A tryptophan on a short helix is the most distinctive residue of this site on a GNAT family acetyltransferase from Cyanophyceae. Beside it lie a second tryptophan, arginine-bearing strands and loops containing aspartate and proline.

Target sequence: MAEQGIPLPVGYRWRIGSAWDRPWVRRGLQATLQESFPEQSNWDHLEETLDRLFDPPRTPCWWILKEETAEPVGCVWAGISTDQATHRRVAYIFLLWVDPAHRRQGLGRALMQQVERWGSQQQLAAITLQVYHHNQAALHFYQQAHFAVQGYWLYKPLSPAPIDAHVEEHEYKGHEVL

Starting design, a 72-residue helical minibinder: MTKEEIRKEYKKLLSNEENLKKFQKFLKKKGYVLSSFPDLTAFIEKKGMTSEEFDKFMEKEFAAFLKEEEKK

The predicted pose of the binder on its target:
């Protein structure tokens, strides 16, 4: 029986993700990070990230598809961690991605609501995530979704390169390792 | 092969496009067109599988693929 999930706009439908979706989760992850780091071209380290972290159904993911083509246009991938400060079980969002061509139609909100529903079913205390400081569009989205700043992750480069080579590659960590 | 061993070999497959195409060709010979996201979705929905049932199906087929590759 097909389960009715969080409502979607006409022309879209849900699909629950599987372990074999990993290549497309990787593509969503790379696309999301690429927007924040447009100069970066090497993303091979994402395979290691997925090796460590991607394990549905334990770390579930959900897809929004375009109805007619079944093409994936949105994804949320989450897991359960423990908040160090409170020792409570919380959801952590590893990826929230919407295809740029399909934005501003409520898909990001629907993906968030799916995590909220899952988190409630798992009796989790909160939903947590990390977002890069310069990603103002994502920060605005999460503020509208009622996220509050819990704290700061600070970054201090140790080996500054010469000016012409001062671009550093960044690795997506998922941040469950706390 | 154990489930963990199959998953380890699967991860190596996913990072090697050439080998992934070989596995997709193996599946196609058995009548399964599973090379794109829409193909995977159509298969899952037509068979009425849960994600876990689909993962088990793919693990079984991948184990069979590995056996066939060993004969070469």
């Amino acid at each position: 029986m097909a389960e009715q999930g969080i409502p979607l706009p006409v022309g879209y439908r849900w699909r629950i993700g599987s372990a074999w979706d990993r290549p497309w989760v990787r593509r969503g992850l790379q696309a999301t990070l690429q927007e924040s780091f447009p100069e970066q071209s090497n993303w091979d380290h994402l395979e290691e990230t997925l090796d460590r972290l991607f394990d549905p159904p334990r770390t579930p993911c959900w897809w929004i598809l375009k109805e007619e083509t079944a093409e994936p246009v949105g994804c949320v991938w989450a897991g359960i961690s423990t908040d160090q400060a409170t020792h409570r079980r919380v959801a952590y969002i590893f990826l929230l991605w919407v295809d740029p061509a399909h934005r501003r139609q409520g898909l990001g909100r629907a993906l968030m609501q799916q995590v909220e529903r899952w988190g409630s079913q798992q009796q989790l205390a909160a939903i947590t995530l990390q977002v890069y400081h310069h990603n103002q569009a994502a920060l605005h989205f999460y503020q509208q979704a009622h996220f509050a700043v819990q704290g700061y992750w600070l970054y201090k480069p140790l080996s500054p390169a010469p000016i012409d080579a001062h671009v550093e590659e960044h690795e997506y960590k998922g941040h469950e390792v706390l | 092969m154990t489930k963990e061993e199959i998953r380890k070999e699967y991860k190596k497959l996913l990072s090697n496009e050439e080998n992934l195409k070989k596995f997709q060709k193996f599946l196609k010979k058995k009548g399964y067109v599973l090379s794109s996201f829409p193909d995977l979705t159509a298969f899952i929905e037509k068979k009425g599988m849960t994600s876990e049932e689909f993962d088990k199906f793919m693990e079984k087929e991948f184990a069979a693929f590995l056996k066939e590759e060993e004969k070469k």

All structures and outcomes here were computed, so every statement about binding is a prediction from a modelled interface, not a measurement. Each candidate edited the binder in the best design so far and was compared with that design.

The first candidate was Lys11Ala+Ile44Met. Lys11, in helix 1, had rested on the target's Asp51 and hydrogen-bonded to its backbone, while Ile44, in helix 3, grazed the target's Arg15. Predicted binding was much stronger, and both edits were carried forward. Ala11 made no steady contact, and Met44 only brushed the target's Arg15 and Ser18. These contacts did not explain the gain, and neither edit could be credited alone.

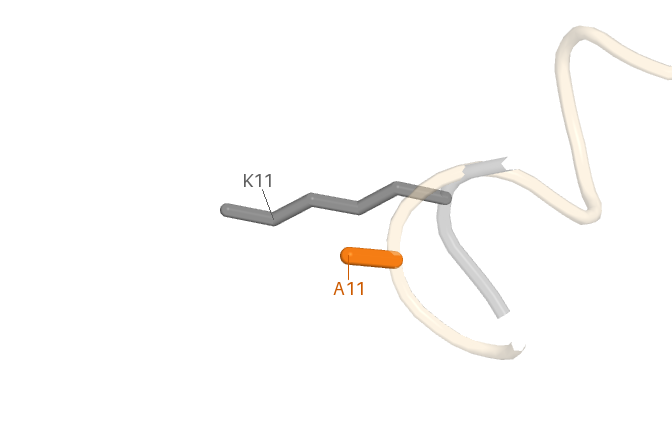
Lys11Ala, with no target residue near enough to draw; close-ups show old side chains in gray, new ones in orange and target residues in blue. Each close-up shows one of several predicted models, with close polar atoms joined by dashes; the description keeps to bonds found in a majority of the models.

Phe37Glu+Met58Tyr changed helix 3's Phe37, which lay against the target's Arg15, Asp21, Trp24, Trp63, Leu65 and Pro72, and helix 4's Met58, which lay on the target's Trp20. The pair was predicted to be severely damaging. No reliable pose emerged. Burying a carboxylate in a largely hydrophobic pocket was probably costly, though the bulkier tyrosine may have contributed.

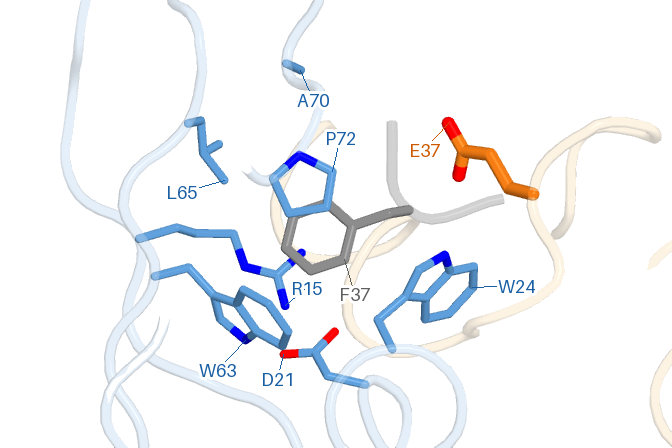
Phe37Glu overlaid on the earlier pose, with target residues including Trp24, Trp63 and Leu65.

Ala42Arg+Glu45Asp lay in helix 3, where Ala42 had no lasting contact and Glu45 formed a salt bridge with the target's Arg13. It was predicted to boost binding and became the best design so far. Arg42 hydrogen-bonded to the backbone of the target's Thr69, and Asp45 kept the bridge. Elsewhere, the binder's Ile6 and Arg7 reached the target's Trp20 and Pro56, respectively. Arginine's reach or a shorter, less mobile acid could have helped.

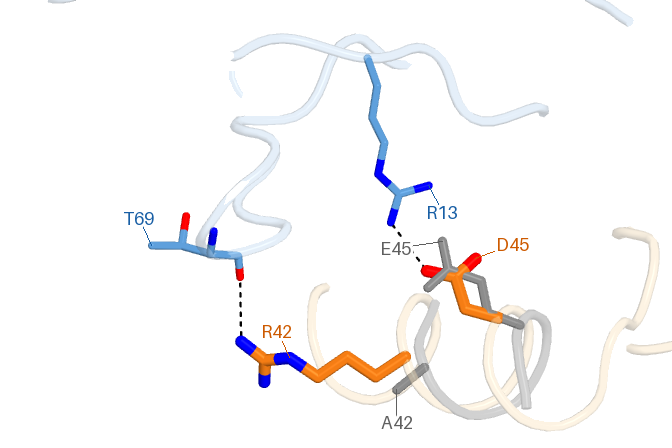
Ala42Arg+Glu45Asp with the target's Arg13 and Thr69.

In Ser15Ala+Leu40Ala, helix 1's Ser15 had no steady partner, whereas helix 3's Leu40 sat against the target's Trp20 and Trp24. Predicted binding was far weaker. The binder could not be placed with confidence, plausibly because alanine left a gap beside the tryptophans.

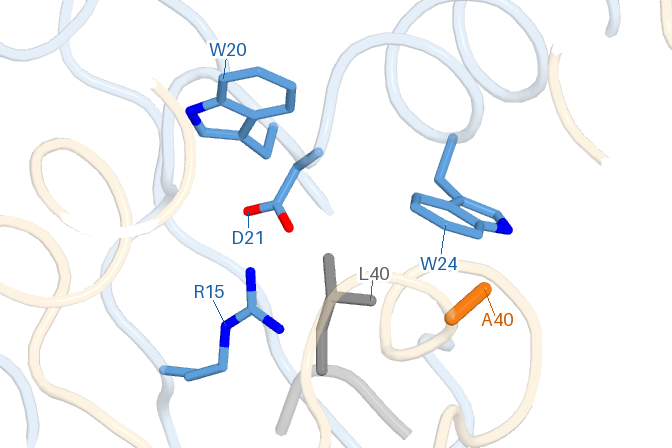
Leu40Ala overlaid on the earlier pose, with the target's Arg15, Trp20, Asp21 and Trp24.

Ala11Lys+Ser36Thr replaced Ala11, which skimmed the target's Arg22 and Asp51, and the loop residue Ser36, which skimmed the target's Trp24. This was predicted to diminish binding. Thr36 stayed marginal, and Lys11 formed a salt bridge with the target's Asp55. Helix 1 traded contacts, with the binder's Leu14 leaving the target's Pro23 for Trp20, so the bridge may have come at the cost of a poorer fit.

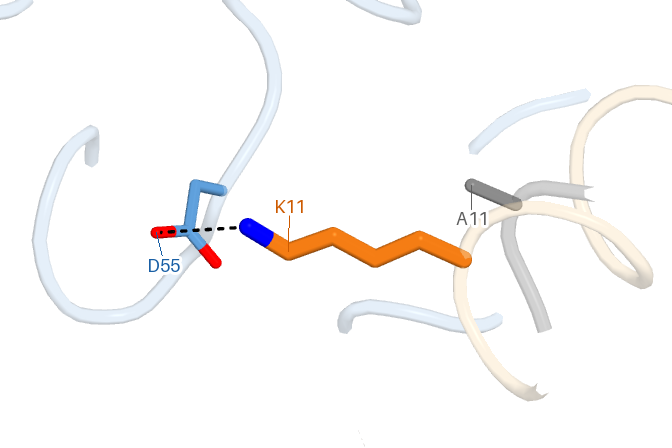
Ala11Lys with the target's Asp55.

Ser15Ala+Met49Leu altered Ser15 and the loop residue Met49, neither in steady contact with the target. The edits were predicted to be tolerated but, bringing no clear gain, were not kept. Neither new side chain engaged the target, which suggested that Leu40Ala had caused the earlier loss.

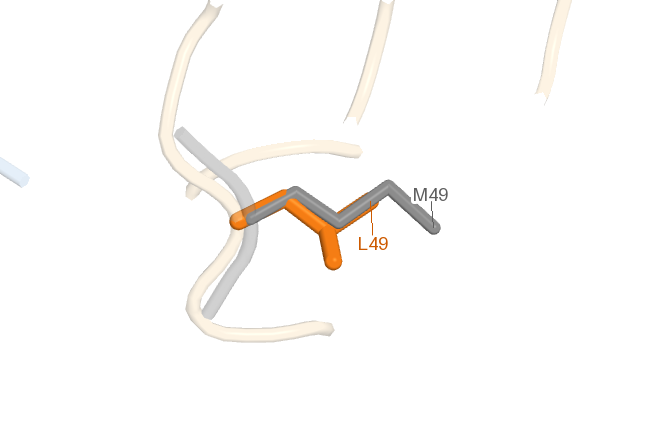
Met49Leu, with no target residue near enough to draw.

Ser15Ala+Ser36Thr combined the noncontacting Ser15 with Ser36, at the fringe of the target's Trp24. Predicted binding was essentially unchanged, and the edits were set aside. Threonine's extra methyl added no firm contact. Its apparent neutrality pointed to lysine as the liability in Ala11Lys+Ser36Thr.

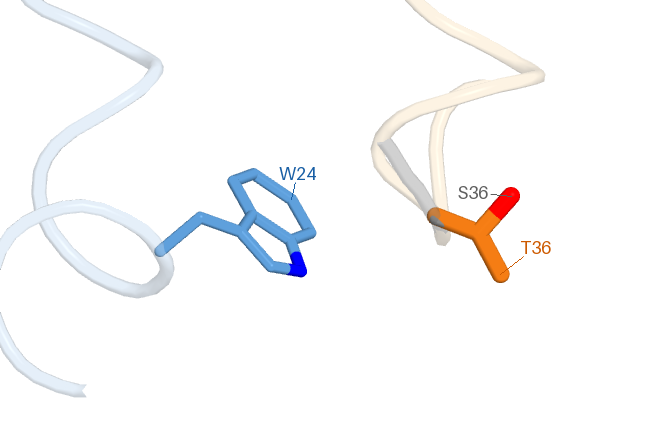
Ser36Thr with the target's Trp24.

Phe37Asn+Leu40Ile changed the binder's ring in the pocket around the target's Trp63 and its leucine against the target's Trp20 and Trp24. A large drop in binding was predicted. Asn37 hydrogen-bonded to the target's Arg15 and still met Trp24 and Pro72, but lost Trp63 and Leu65. Ile40 made only glancing contacts. A hydrogen bond apparently could not replace the lost hydrophobic packing, though the edits' shares were unresolved.

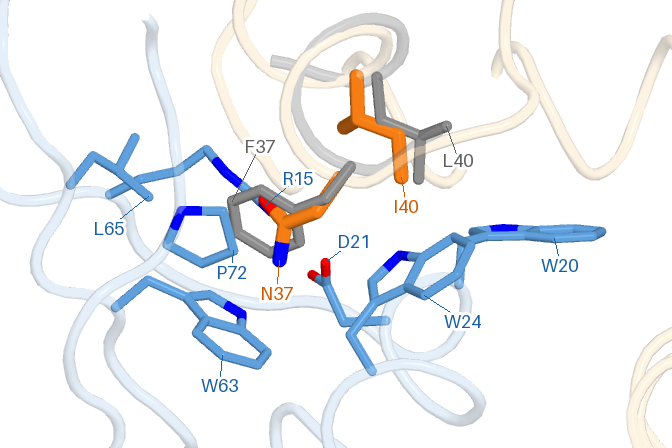
Phe37Asn+Leu40Ile with target residues including Arg15, Trp24, Trp63 and Leu65.

Ala11Lys+Ser15Ala acted on helix 1, where Ala11 lay lightly against the target's Arg22 and Asp51 and Ser15 had no partner. Predicted binding was weaker. Lys11 merely grazed the target's Asp51, and the binder's Leu14 again lost the target's Pro23. Since Ser15Ala had seemed harmless, the long lysine was the likely cause.

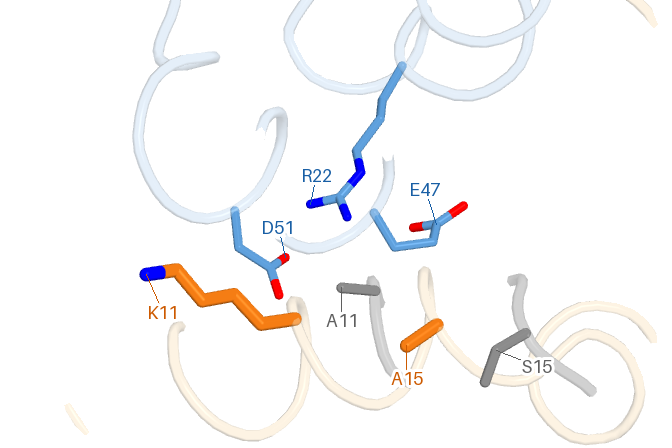
Ala11Lys+Ser15Ala with the target's Arg22, Glu47 and Asp51.

Ser15Ala+Pro38Ala paired the free Ser15 with helix 3's Pro38, which rested on the target's Ala70 and Glu71. Predicted binding held about level, and the best design so far stood. Ala38 retained only the target's Ala70, suggesting that the Glu71 contact mattered little.

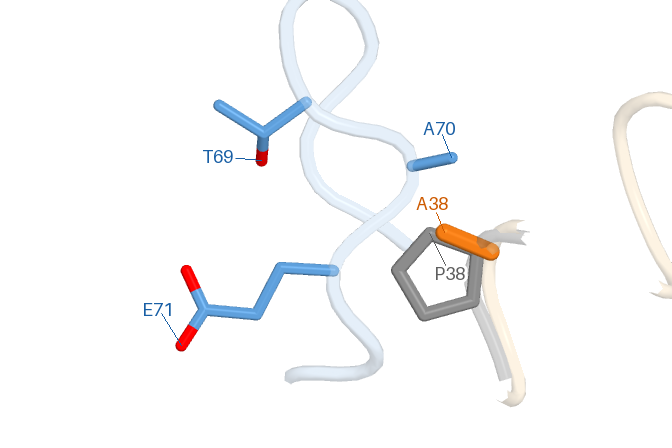
Pro38Ala with the target's Thr69, Ala70 and Glu71.

Ser15Ala+Glu59Ile took the same serine together with helix 4's Glu59, which only brushed the target's Trp20. The combination was predicted to diminish binding sharply. Neither new residue held a target contact, and the small contact changes hardly explained so large a loss. Glu59Ile was the likelier cause, perhaps through lost charge or a less stable helix.

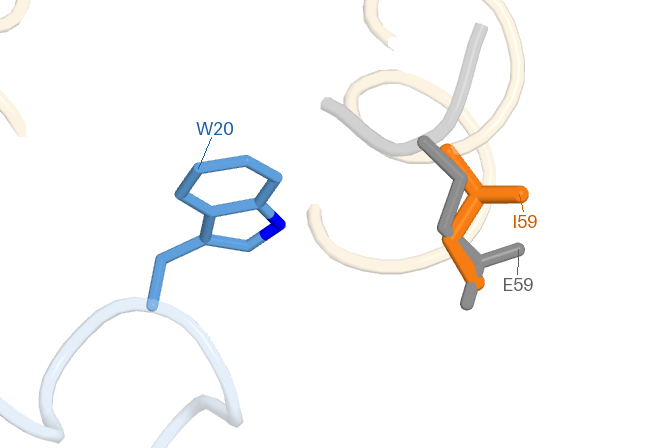
Glu59Ile with the target's Trp20.

Ser36Thr+Pro38Ala involved Ser36, just within reach of the target's Trp24, and Pro38, against the target's Ala70 and Glu71. It was predicted to be tolerated, without benefit, and was not adopted. Thr36 remained peripheral and Ala38 kept the target's Ala70, consistent with both positions accepting modest changes.

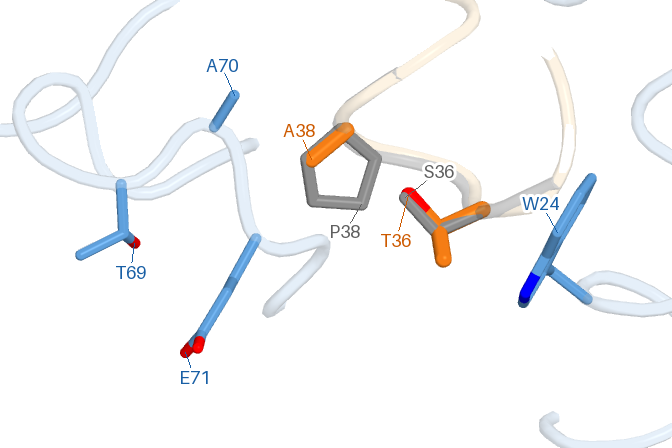
Ser36Thr+Pro38Ala with the target's Trp24, Thr69, Ala70 and Glu71.

Asp55Ala+Glu59Gly removed two acids from helix 4. The binder's Asp55 had hydrogen-bonded to the target's Ser18 and Ala19 backbone and leaned on Trp20, which the binder's Glu59 grazed. Binding was predicted to be much weaker. Both replacements touched only lightly, and the hydrogen bonds vanished. The aspartate had probably capped the start of the target's helix, although glycine could also have loosened the binder's own helix.

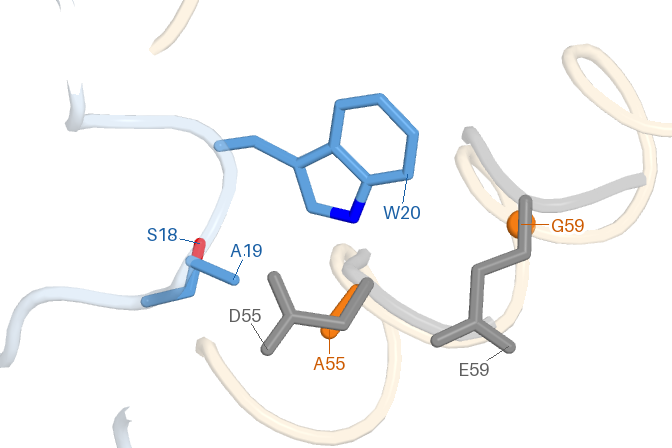
Asp55Ala+Glu59Gly with the target's Ser18, Ala19 and Trp20.

Tyr10Phe+Ala11Lys changed Tyr10, which lay on the target's Trp20, and Ala11, near the target's Arg22 and Asp51. The prediction was for weaker binding. Phe10 kept the target's Trp20 and added Ala19, while Lys11 hydrogen-bonded to the target's Asp51 backbone. Every return to lysine had now lowered predicted binding, whatever it touched, so the missing tyrosine hydroxyl could not be blamed separately.

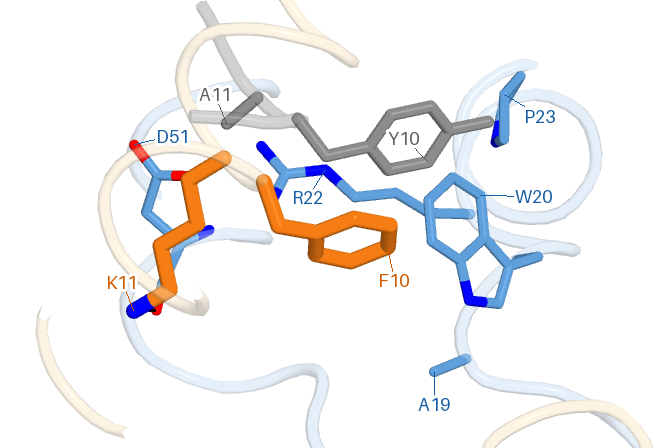
Tyr10Phe+Ala11Lys with target residues including Ala19, Trp20 and Asp51.

Arg42Lys+Met58Arg replaced the binder's hydrogen-bond donor to the target's Thr69 backbone and its methionine on the target's Trp20. These edits were predicted to be highly damaging. Lys42 lost the hydrogen bond. Arg58 kept the target's Trp20 and bonded to Ser18, but brought its positive charge close to the target's Arg15. Repulsion, the lost bond or both could have been responsible.

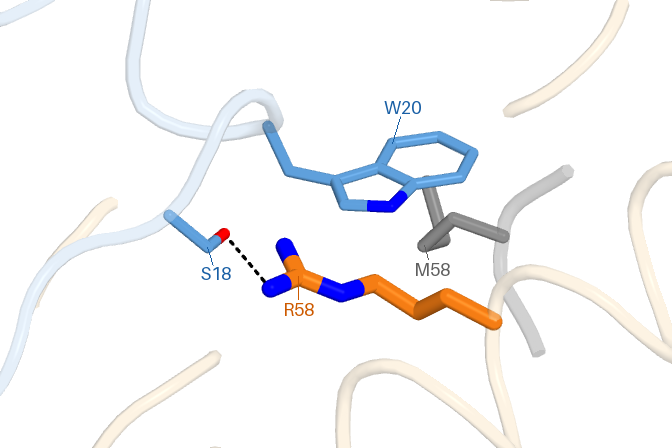
Met58Arg with the target's Ser18 and Trp20.

Leu14Trp+Asp55Leu altered helix 1's Leu14, seated on the target's Arg22 and Pro23, and the binder's Asp55, bonded to the target's Ser18 and Ala19. Predicted binding fell steeply. Trp14 lay against the target's Pro23 and Trp24, and Leu55 covered the target's Ser18, Ala19 and Trp20 without hydrogen bonds. As with alanine, losing the polar anchor was a plausible cause, though tryptophan's bulk may have added to it.

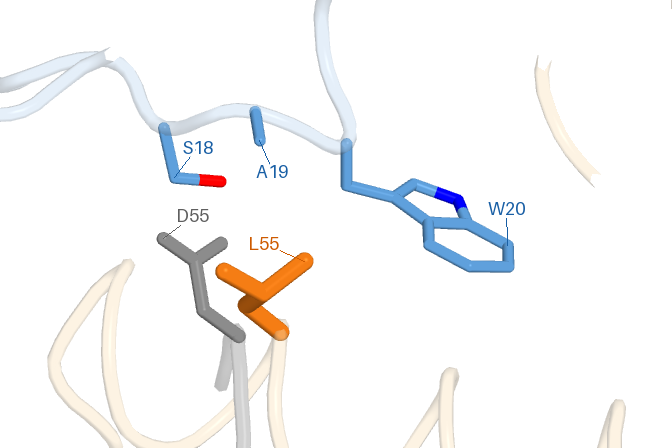
Asp55Leu with the target's Ser18, Ala19 and Trp20.

Arg42Lys+Asp45Gly changed helix 3's polar links to the target's Thr69 and Arg13. It was predicted to weaken binding greatly. The model gave no dependable pose. Glycine could not form the salt bridge and may have destabilized the helix, but Arg42Lys had also appeared in another large loss, leaving the cause uncertain.

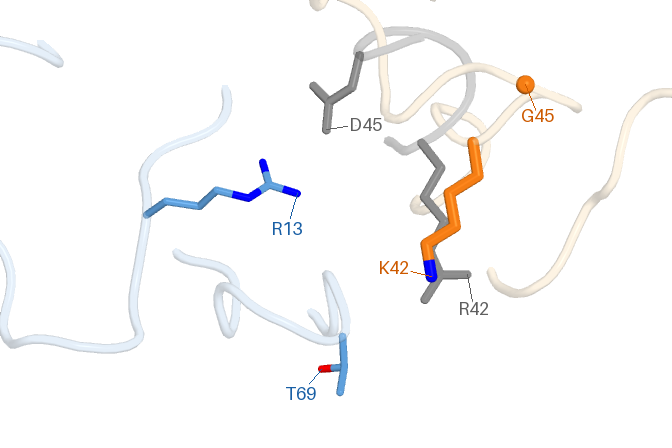
Arg42Lys+Asp45Gly with the target's Arg13 and Thr69.

Leu14Met+Met58Glu replaced the leucine on the target's Arg22 and Pro23 and the methionine on the target's Trp20. Much weaker binding was predicted. No trustworthy placement was found. Glutamate probably suited the indole ring poorly, although position 58 was never edited alone.

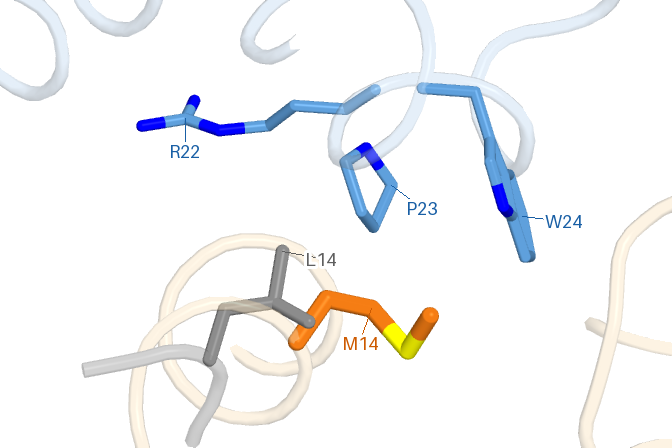
Leu14Met with the target's Arg22, Pro23 and Trp24.

The best design overall carried Lys11Ala+Ile44Met and Ala42Arg+Glu45Asp. Its modelled interface was confident, and its predicted binding was far stronger than that of the start.

Final design: MTKEEIRKEYAKLLSNEENLKKFQKFLKKKGYVLSSFPDLTRFMDKKGMTSEEFDKFMEKEFAAFLKEEEKK

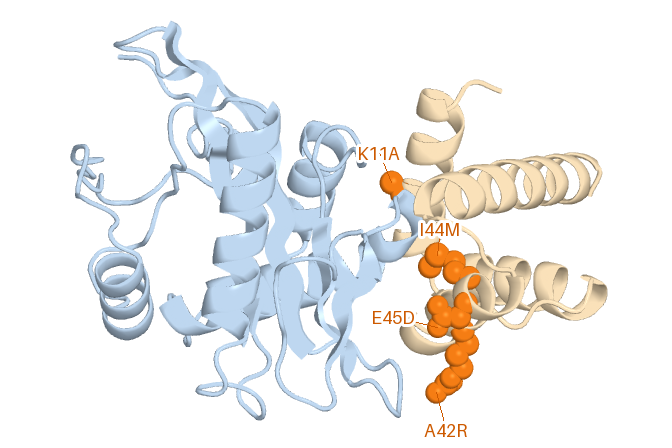
The final complex, with the target pale blue, the binder pale orange and side chains that differ from the start as orange spheres.

The predictions favor hydrophobic cover for the target's Trp20, supplied by the binder's Ile6, Tyr10, Leu40, Phe54, Met58 and Phe62. They also favor an aromatic ring at binder position 37, in the pocket of the target's Arg15, Trp24, Trp63, Leu65 and Pro72, and leucine at 14, against the target's Arg22 and Pro23. Around this core, the preferred polar links join the binder's Asp55 to the target's Ser18 and Ala19, an acid at 45 to the target's Arg13, and Arg42 to the target's Thr69 backbone. The binder's Thr41 and Arg7 add links to the target's Arg15 and Asp55, respectively, but were never varied.

On the binder, the predictions favor alanine over lysine at 11 and keeping Glu59, while positions 15, 36, 38 and 49 accepted modest changes. They argue against polar residues at 37, a smaller or beta-branched residue at 40, charge or added bulk at 58 and nonpolar residues at 55, with the caution that all these preferences were inferred from paired edits.